Engineer: A phenylalanine on a loop stands out at this site on the target, a DUF5348 domain-containing protein from Bacillaceae. The binder is an antibody Fv, with heavy (HC) and light (LC) chains each numbered sequentially.

Target: MEYGYMIWSPFDEQWVVRVDQDTHVMQFSMPFDLRIHGHFYEVNLWKDSVWHVFLGGVRFNLSCSEVYRIRLDESTLFFPDIPDENLPF

Starting design: VH: EVQLQQSGAELVRPGALVKLSCKASGFTITSYGMHWVKQRPEQGLELIGWITRYDLETIYDPKFQDKASITADTSSNTAYLQLSSLTSEDTAVYYCARGEWSSLGYWGQGTTLTVSS VL: DIKMTQSPSSMSASLGESVTITCKASRDIFDLLSWYQQKPWKSPKTLIYYADNRRDGVPSRFSGSGSGQDYSLTISSLESDDTATYYCLQSFDTSATFGSGTKLELK

In silico complex, binder last:
């Protein structure tokens, strides 16, 4: 289990995670623990017009201006990646 | 090979309007944010704004909100920076850059704009 | 509005030495910081992203470090080709801010 921060990258229009001085791109459907008001909830990251999670089945909207404390298994992290399959990286 | 080819140098009069271009090759511009950066002589780099990938929304630094207009033409794979009501303060080199990894990964060669009375 | 304080503004160093350039943000930017090299009359070239990740093709003698508000670029084993101006950029908010630059000259 690793503790980190989930930060919105305006340039990349995606959430990135910083853990122990490593930065990873969040997988859209991978579970992680999100800390809200001192408690960790196991959630998945979803998007319609707004990024959100479900805390015990209740919708909670994320703000791209907020930094969220998270906890996750290292197996849920991706290294920074090239999302466009047609470009050399 | 990723390349950003910018339009040639411009010499214009105060009060004029200019449209600078940045043609991308080696990638599709709608897959990345396309940024514009200003560099005046004796001054550092300033981000003007960018056009977002996919939704093509524009985000401007407040300093440039009433000065700059950023657009993209997906059919020609080209981003544009339009500057209006030009003054001597707009004399600068303007760069386009492709956004990636929360950074500006690839840069155009720059376009020199000179606003002369 | 996030202020980036870059220092020193200029410096001279000898071949083979190591130098360190610093950027201090006015708030925590959570490692959303990048480093650029610009030679006269040329476009900037990206060296480091996410505070400490080198882009492919950048020599290993360039290294980034830091967290929170305090970030550094270290250039070891200086070569004459390293004469340039170096900039940091915070990209944590939509009003992304460059540092004022550090002009490095080799003696």
């Amino acid at each position: 289990m690793e503790y980190g921060y989930m930060i919105w990258s305006p340039f990349d229009e995606q959430w990135v995670v910083r853990v122990d001085q490593d930065t990873h791109v969040m997988q859209f459907s991978m579970p992680f623990d999100l800390r809200i008001h001192g408690h960790f909830y196991e959630v998945n990251l979803w998007k319609d017009s707004v990024w959100h999670v479900f805390l015990g089945g209740v919708r909670f909207n994320l703000s791209c201006s907020e930094v969220y404390r998270i906890r996750l298994d290292e197996s849920t992290l991706f290294f920074p990646d090239i999302p466009d399959e047609n470009l050399p990286f | 090979e990723v390349q950003l080819q910018q339009s040639g140098a411009e010499l214009v009069r105060p009060g004029a309007l200019v449209k600078l271009s940045c043609k991308a090759s080696g990638f599709t511009i709608t897959s990345y944010g396309m940024h514009w950066v200003k560099q005046r002589p004796e001054q550092g780099l300033e981000l003007i704004g960018w056009i977002t990938r996919y939704d093509l929304e524009t985000i401007y630094d407040p300093k440039f909100q009433d000065k700059a207009s950023i657009t993209a033409d997906t059919s020609s794979n080209t981003a544009y920076l339009q500057l209006s009501s030009l003054t001597s303060e707009d004399t600068a080199v303007y760069y386009c850059a492709r956004g990636e990894w929360s950074s500006l990964g690839y840069w155009g060669q720059g376009t020199t704009l000179t606003v002369s009375s | 509005d996030i202020k980036m304080t870059q220092s020193p503004s200029s410096m001279s160093a000898s071949l083979g030495e190591s130098v360190t350039i610093t950027c201090k943000a006015s708030r925590d930017i959570f490692d959303l910081l990048s480093w650029y090299q610009q030679k006269p009359w040329k476009s900037p070239k990206t060296l480091i992203y996410y505070a400490d990740n080198r882009r492919d093709g950048v020599p290993s003698r360039f290294s980034g470090s830091g967290s929170g508000q305090d970030y550094s670029l270290t250039i070891s084993s200086l070569e004459s080709d390293d004469t340039a101006t170096y900039y940091c950029l915070q990209s944590f908010d939509t009003s992304a801010t460059f540092g004022s630059g550090t002009k490095l000259e080799l003696k």

What holds that phenylalanine?

Analyst: Target F11 sits among HC H35, L47, W50 and L104 and LC L89, S91 and A96. Every structure and outcome here is a prediction, with no measured affinity behind it.

Engineer: Does HC T52->H, in CDR-H2, tend to improve or spoil binding?

Analyst: It is predicted to spoil it. Threonine packs against target E13, and histidine adds a hydrogen bond to that contact. However, HC D55 now lies near E13, and repulsion between the two acids may outweigh the gain.

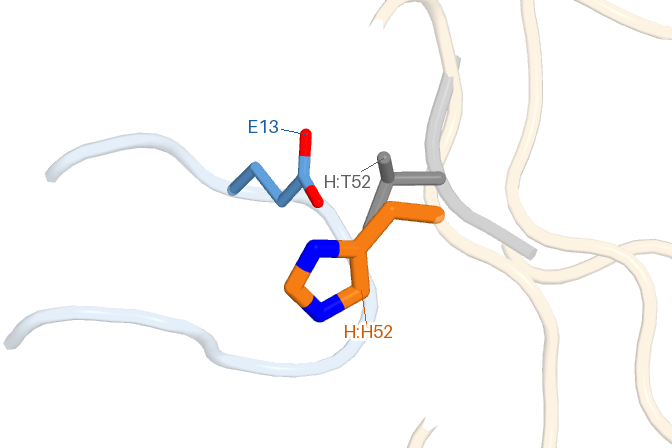
HC T52->H beside target E13, with the old side chain gray, the new one orange and the target blue. These views use one predicted model apiece and draw its polar contacts as dashes; the description keeps to bonds found in a majority of the models.

Engineer: How is binding affected by HC W101->H, in CDR-H3?

Analyst: Positively, in the prediction, so it carries forward. Both residues bond to target D12 through their backbone. Elsewhere, LC F30 and D31 gain hydrogen bonds to target Y5 and LC Y50 meets target V16, while LC F92 leaves target V67. The smaller ring may let the Fv settle differently.

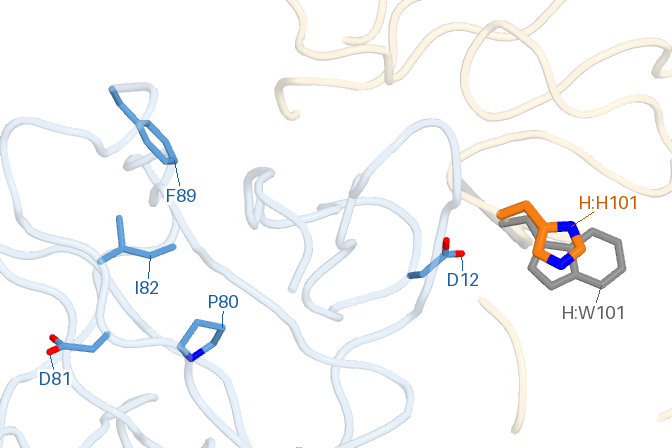
HC W101->H with target D12, P80, D81, I82 and F89.

Engineer: Would HC L104->N, also in CDR-H3, make a stronger or weaker candidate?

Analyst: Much weaker, the prediction suggests. Asparagine still touches target F11, but a polar amide is probably a poor substitute for leucine against an aromatic ring. Hydrogen bonds from HC R53 to target Q14 and LC D31 to target Y5 also disappear.

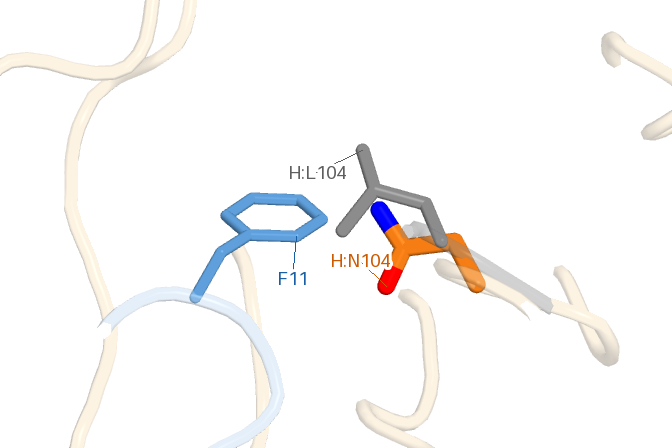
HC L104->N beside target F11, with the old binder laid onto the new pose.

Engineer: Would neighbouring HC S103->Y outcompete the best design so far?

Analyst: No, it is expected to lose by a wide margin. Serine only grazes target F11, and the tyrosine variant has no reliable pose. There may be too little room for a ring, but no contacts are available to confirm that.

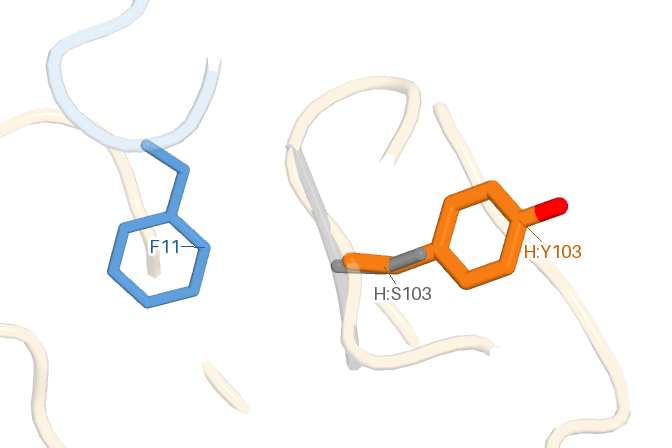
HC S103->Y near target F11, laid onto the earlier design's pose.

Engineer: Say what HC S31->D, in CDR-H1, does to the interaction.

Analyst: Nothing notable; the modelled interaction holds. Neither residue keeps a steady contact with the target, so the added charge probably has little to act on.

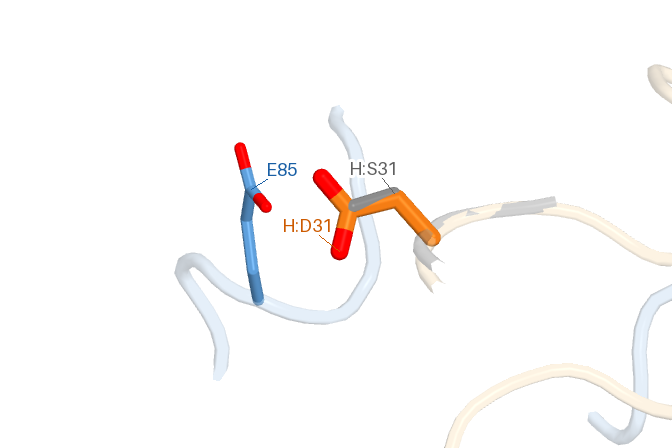
HC S31->D near target E85, with the old binder laid onto the new pose.

Engineer: Does HC H35->Y, in CDR-H1, help or harm binding?

Analyst: It tends to harm predicted binding. Tyrosine packs against target F11 as histidine does, and also bonds to its backbone. Other hydrogen bonds shift, with HC R53 trading target Q14 for E13. The larger ring may disturb the pocket, though the contacts leave the cause open.

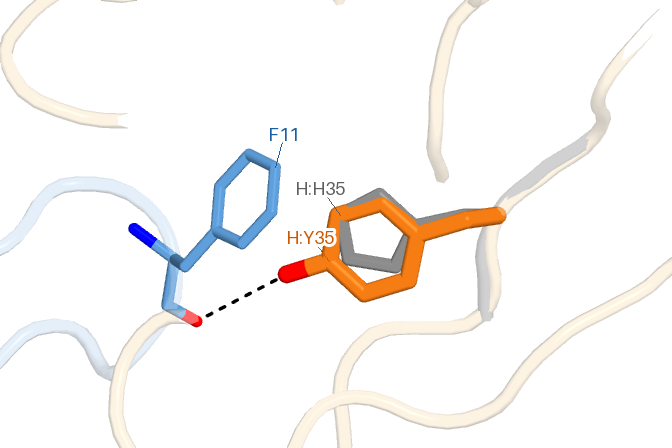
HC H35->Y beside target F11, with the old binder laid onto the new pose.

Engineer: How does HC G99->S, in CDR-H3, affect binding?

Analyst: It doesn't really, as modelled. Glycine just brushes target D12, whereas serine hydrogen-bonds to it and packs against target F11. These additions bring no clear advantage, so glycine stays.

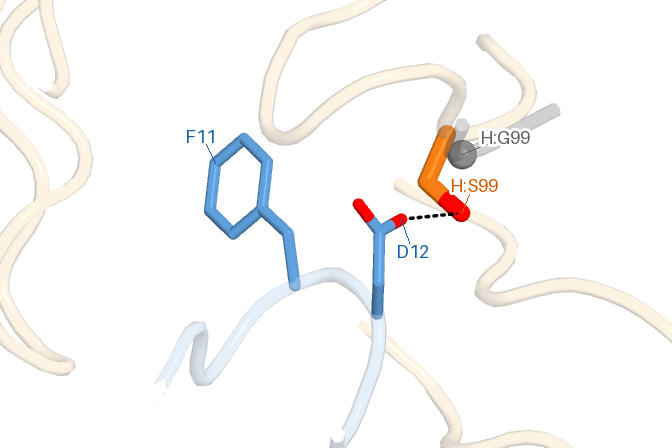
HC G99->S with target F11 and D12.

Engineer: Is HC G99->P a stronger or weaker candidate?

Analyst: Neither; it is predicted to be equivalent. Proline also reaches target F11, without serine's bond to D12. The position seems to tolerate small residues of quite different flexibility.

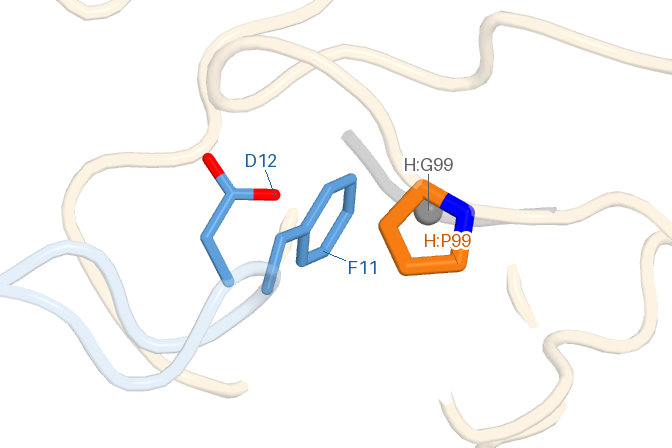
HC G99->P with target F11 and D12, the old binder laid onto the new pose.

Engineer: Would LC L32->F, in CDR-L1, outcompete the best design so far?

Analyst: Yes, it is predicted to, and the substitution is kept. Leucine packs only against target I7, while phenylalanine spreads across I7, W8, S9 and V16. Covering more of this largely hydrophobic strand surface probably outweighs losing the hydrogen bonds to target Y5 and the salt bridge from LC D52 to target R18.

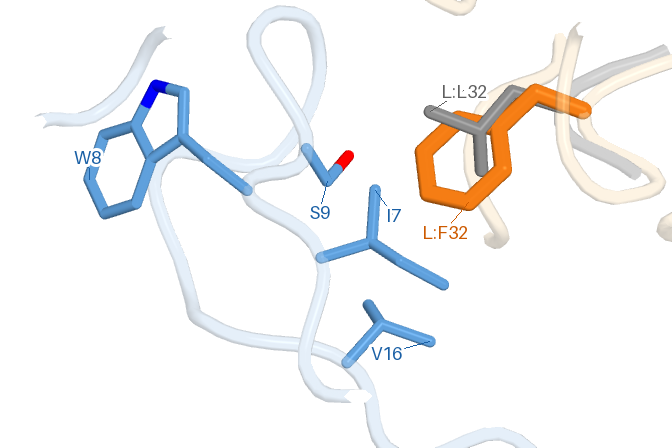
LC L32->F against target I7, W8, S9 and V16.

Engineer: What does LC D31->G, next door, do to the interaction?

Analyst: It tightens the modelled interaction, making this the best design so far. Aspartate forms a salt bridge with target R18, which glycine hardly reaches. In exchange, the backbones of LC F30 and framework LC G66 bond to target R18 and Q21, respectively. Removing the side chain may allow a closer approach.

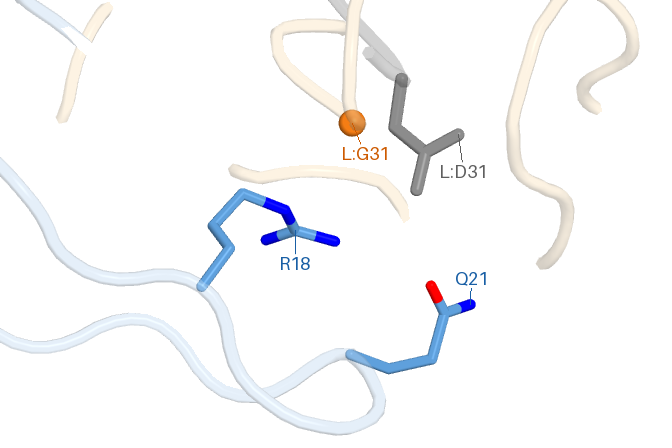
LC D31->G with target R18 and Q21.

Engineer: Does HC E100->R, in CDR-H3, improve or spoil binding?

Analyst: It seems to do neither in the prediction, so glutamate stays. Glutamate skims target D12, while arginine bonds to the backbone of target D84, L87 and P88 and packs against L87 and F89. These lie near the target's C-terminus, which may be too mobile to reward contact.

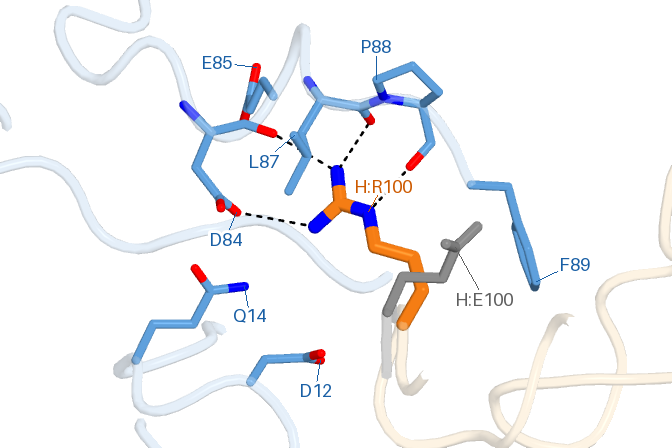
HC E100->R with target D12, D84, L87, P88 and F89.

Engineer: How is binding affected by HC S102->R, further along that loop?

Analyst: Very negatively, by the prediction. Serine hydrogen-bonds to target S9 and, through its backbone, to D12. With arginine, no trustworthy pose emerges. A long, charged side chain probably cannot fit where the small hydroxyl sits.

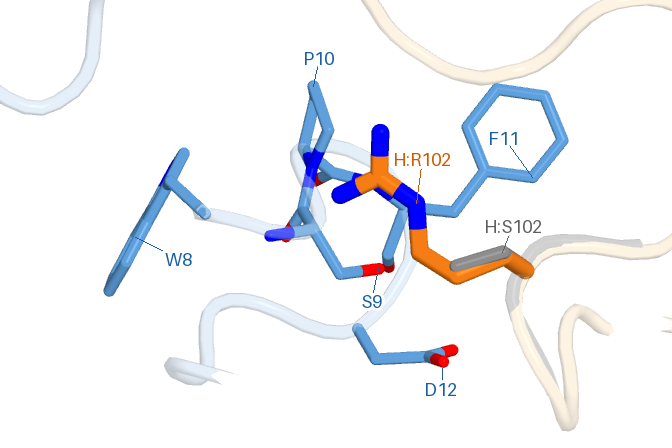
HC S102->R with target W8 through D12, laid onto the earlier design's pose.

Engineer: Would HC Y54->D, in CDR-H2, be stronger or weaker?

Analyst: Neither, going by the prediction. Tyrosine bonds to the backbone of target D84, while aspartate has no lasting contact, which suggests that bond is dispensable. HC D55 again nears target E13, this time without an evident cost, so that repulsion alone is an uncertain explanation for the HC T52->H result.

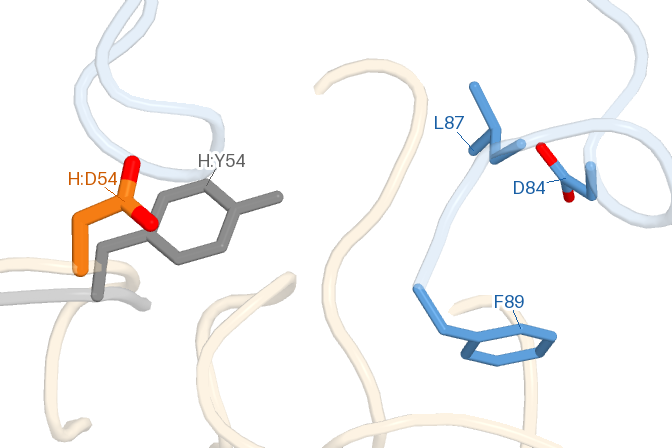
HC Y54->D with target D84, L87 and F89.

Engineer: Would HC Y54->S outcompete the best design so far?

Analyst: Plausibly not; they are modelled as evenly matched. Serine exchanges the bond to target D84 for side-chain and backbone bonds to target E13, while the bonds to target Q14 and Q21 lapse. The changes may cancel, and tyrosine stays.

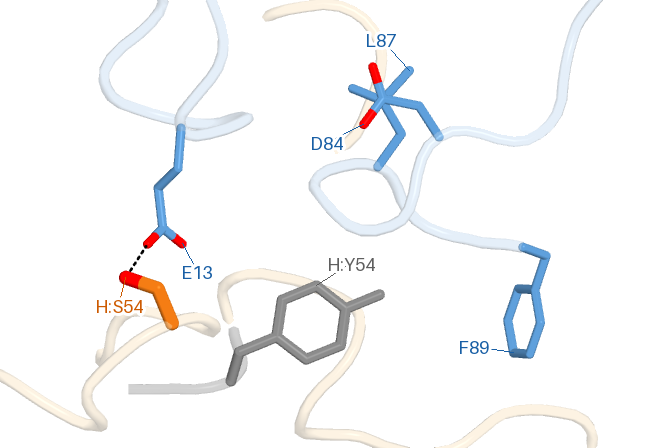
HC Y54->S with target E13, D84, L87 and F89.

Engineer: Say what HC S31->N does to the interaction.

Analyst: The predicted interaction is much the same. Serine now lightly touches target D84 and E85, and asparagine has no stable contact. As with aspartate, the position appears peripheral.

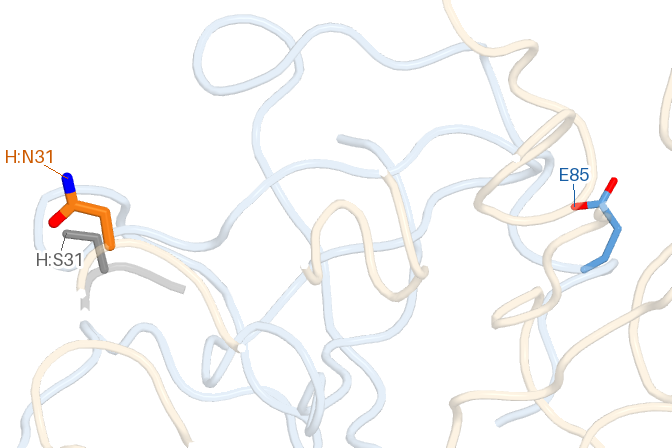
HC S31->N near target E85.

Engineer: Does LC S91->G, in CDR-L3, improve or spoil binding?

Analyst: Neither, as computed, so serine stays. Serine packs against target F11, whereas glycine only brushes P10 and F11. The rest of the pocket probably suffices to hold the ring.

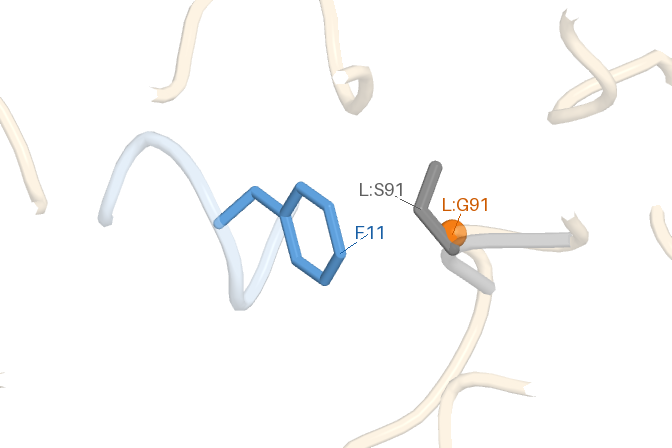
LC S91->G beside target F11.

Engineer: Which design comes out best overall?

Analyst: The one carrying HC W101->H/LC D31->G/LC L32->F. It is predicted to bind far better than the start, with a confidently modelled interface.

Final design: VH: EVQLQQSGAELVRPGALVKLSCKASGFTITSYGMHWVKQRPEQGLELIGWITRYDLETIYDPKFQDKASITADTSSNTAYLQLSSLTSEDTAVYYCARGEHSSLGYWGQGTTLTVSS VL: DIKMTQSPSSMSASLGESVTITCKASRDIFGFLSWYQQKPWKSPKTLIYYADNRRDGVPSRFSGSGSGQDYSLTISSLESDDTATYYCLQSFDTSATFGSGTKLELK

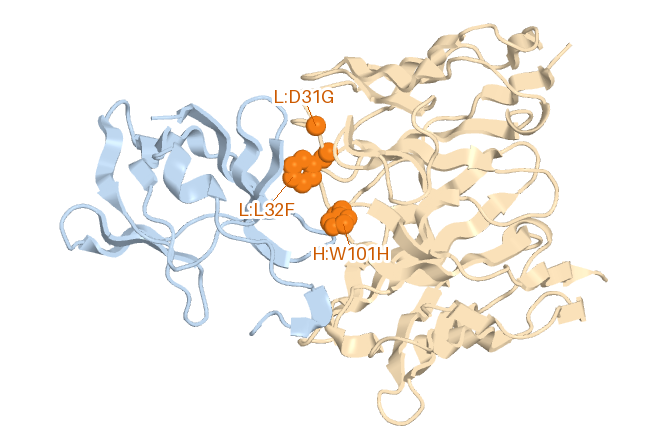
The final complex, with the target pale blue, the binder pale orange and side chains that differ from the start as orange spheres.

Engineer: What does this target want from a binder?

Analyst: The predictions favor a largely hydrophobic pocket around target F11, with leucine at HC 104, histidine at HC 35 and HC W50 covering target P10 and F11. Beside it, they favor a small serine at HC 102 bonding to target S9 and D12, histidine over tryptophan at HC 101, and threonine over histidine at HC 52. On the target's strands, they favor aromatic cover of I7 and its neighbours by LC F30, F32 and F92, with glycine at LC 31 and backbone bonds to target R18 and Q21.

They argue against bulky residues at HC 102 and 103, a polar amide at HC 104 and tyrosine at HC 35. HC 31, 54, 99 and 100 and LC 91 tolerate the substitutions tried, and extra hydrogen bonds alone do not guarantee better predicted binding.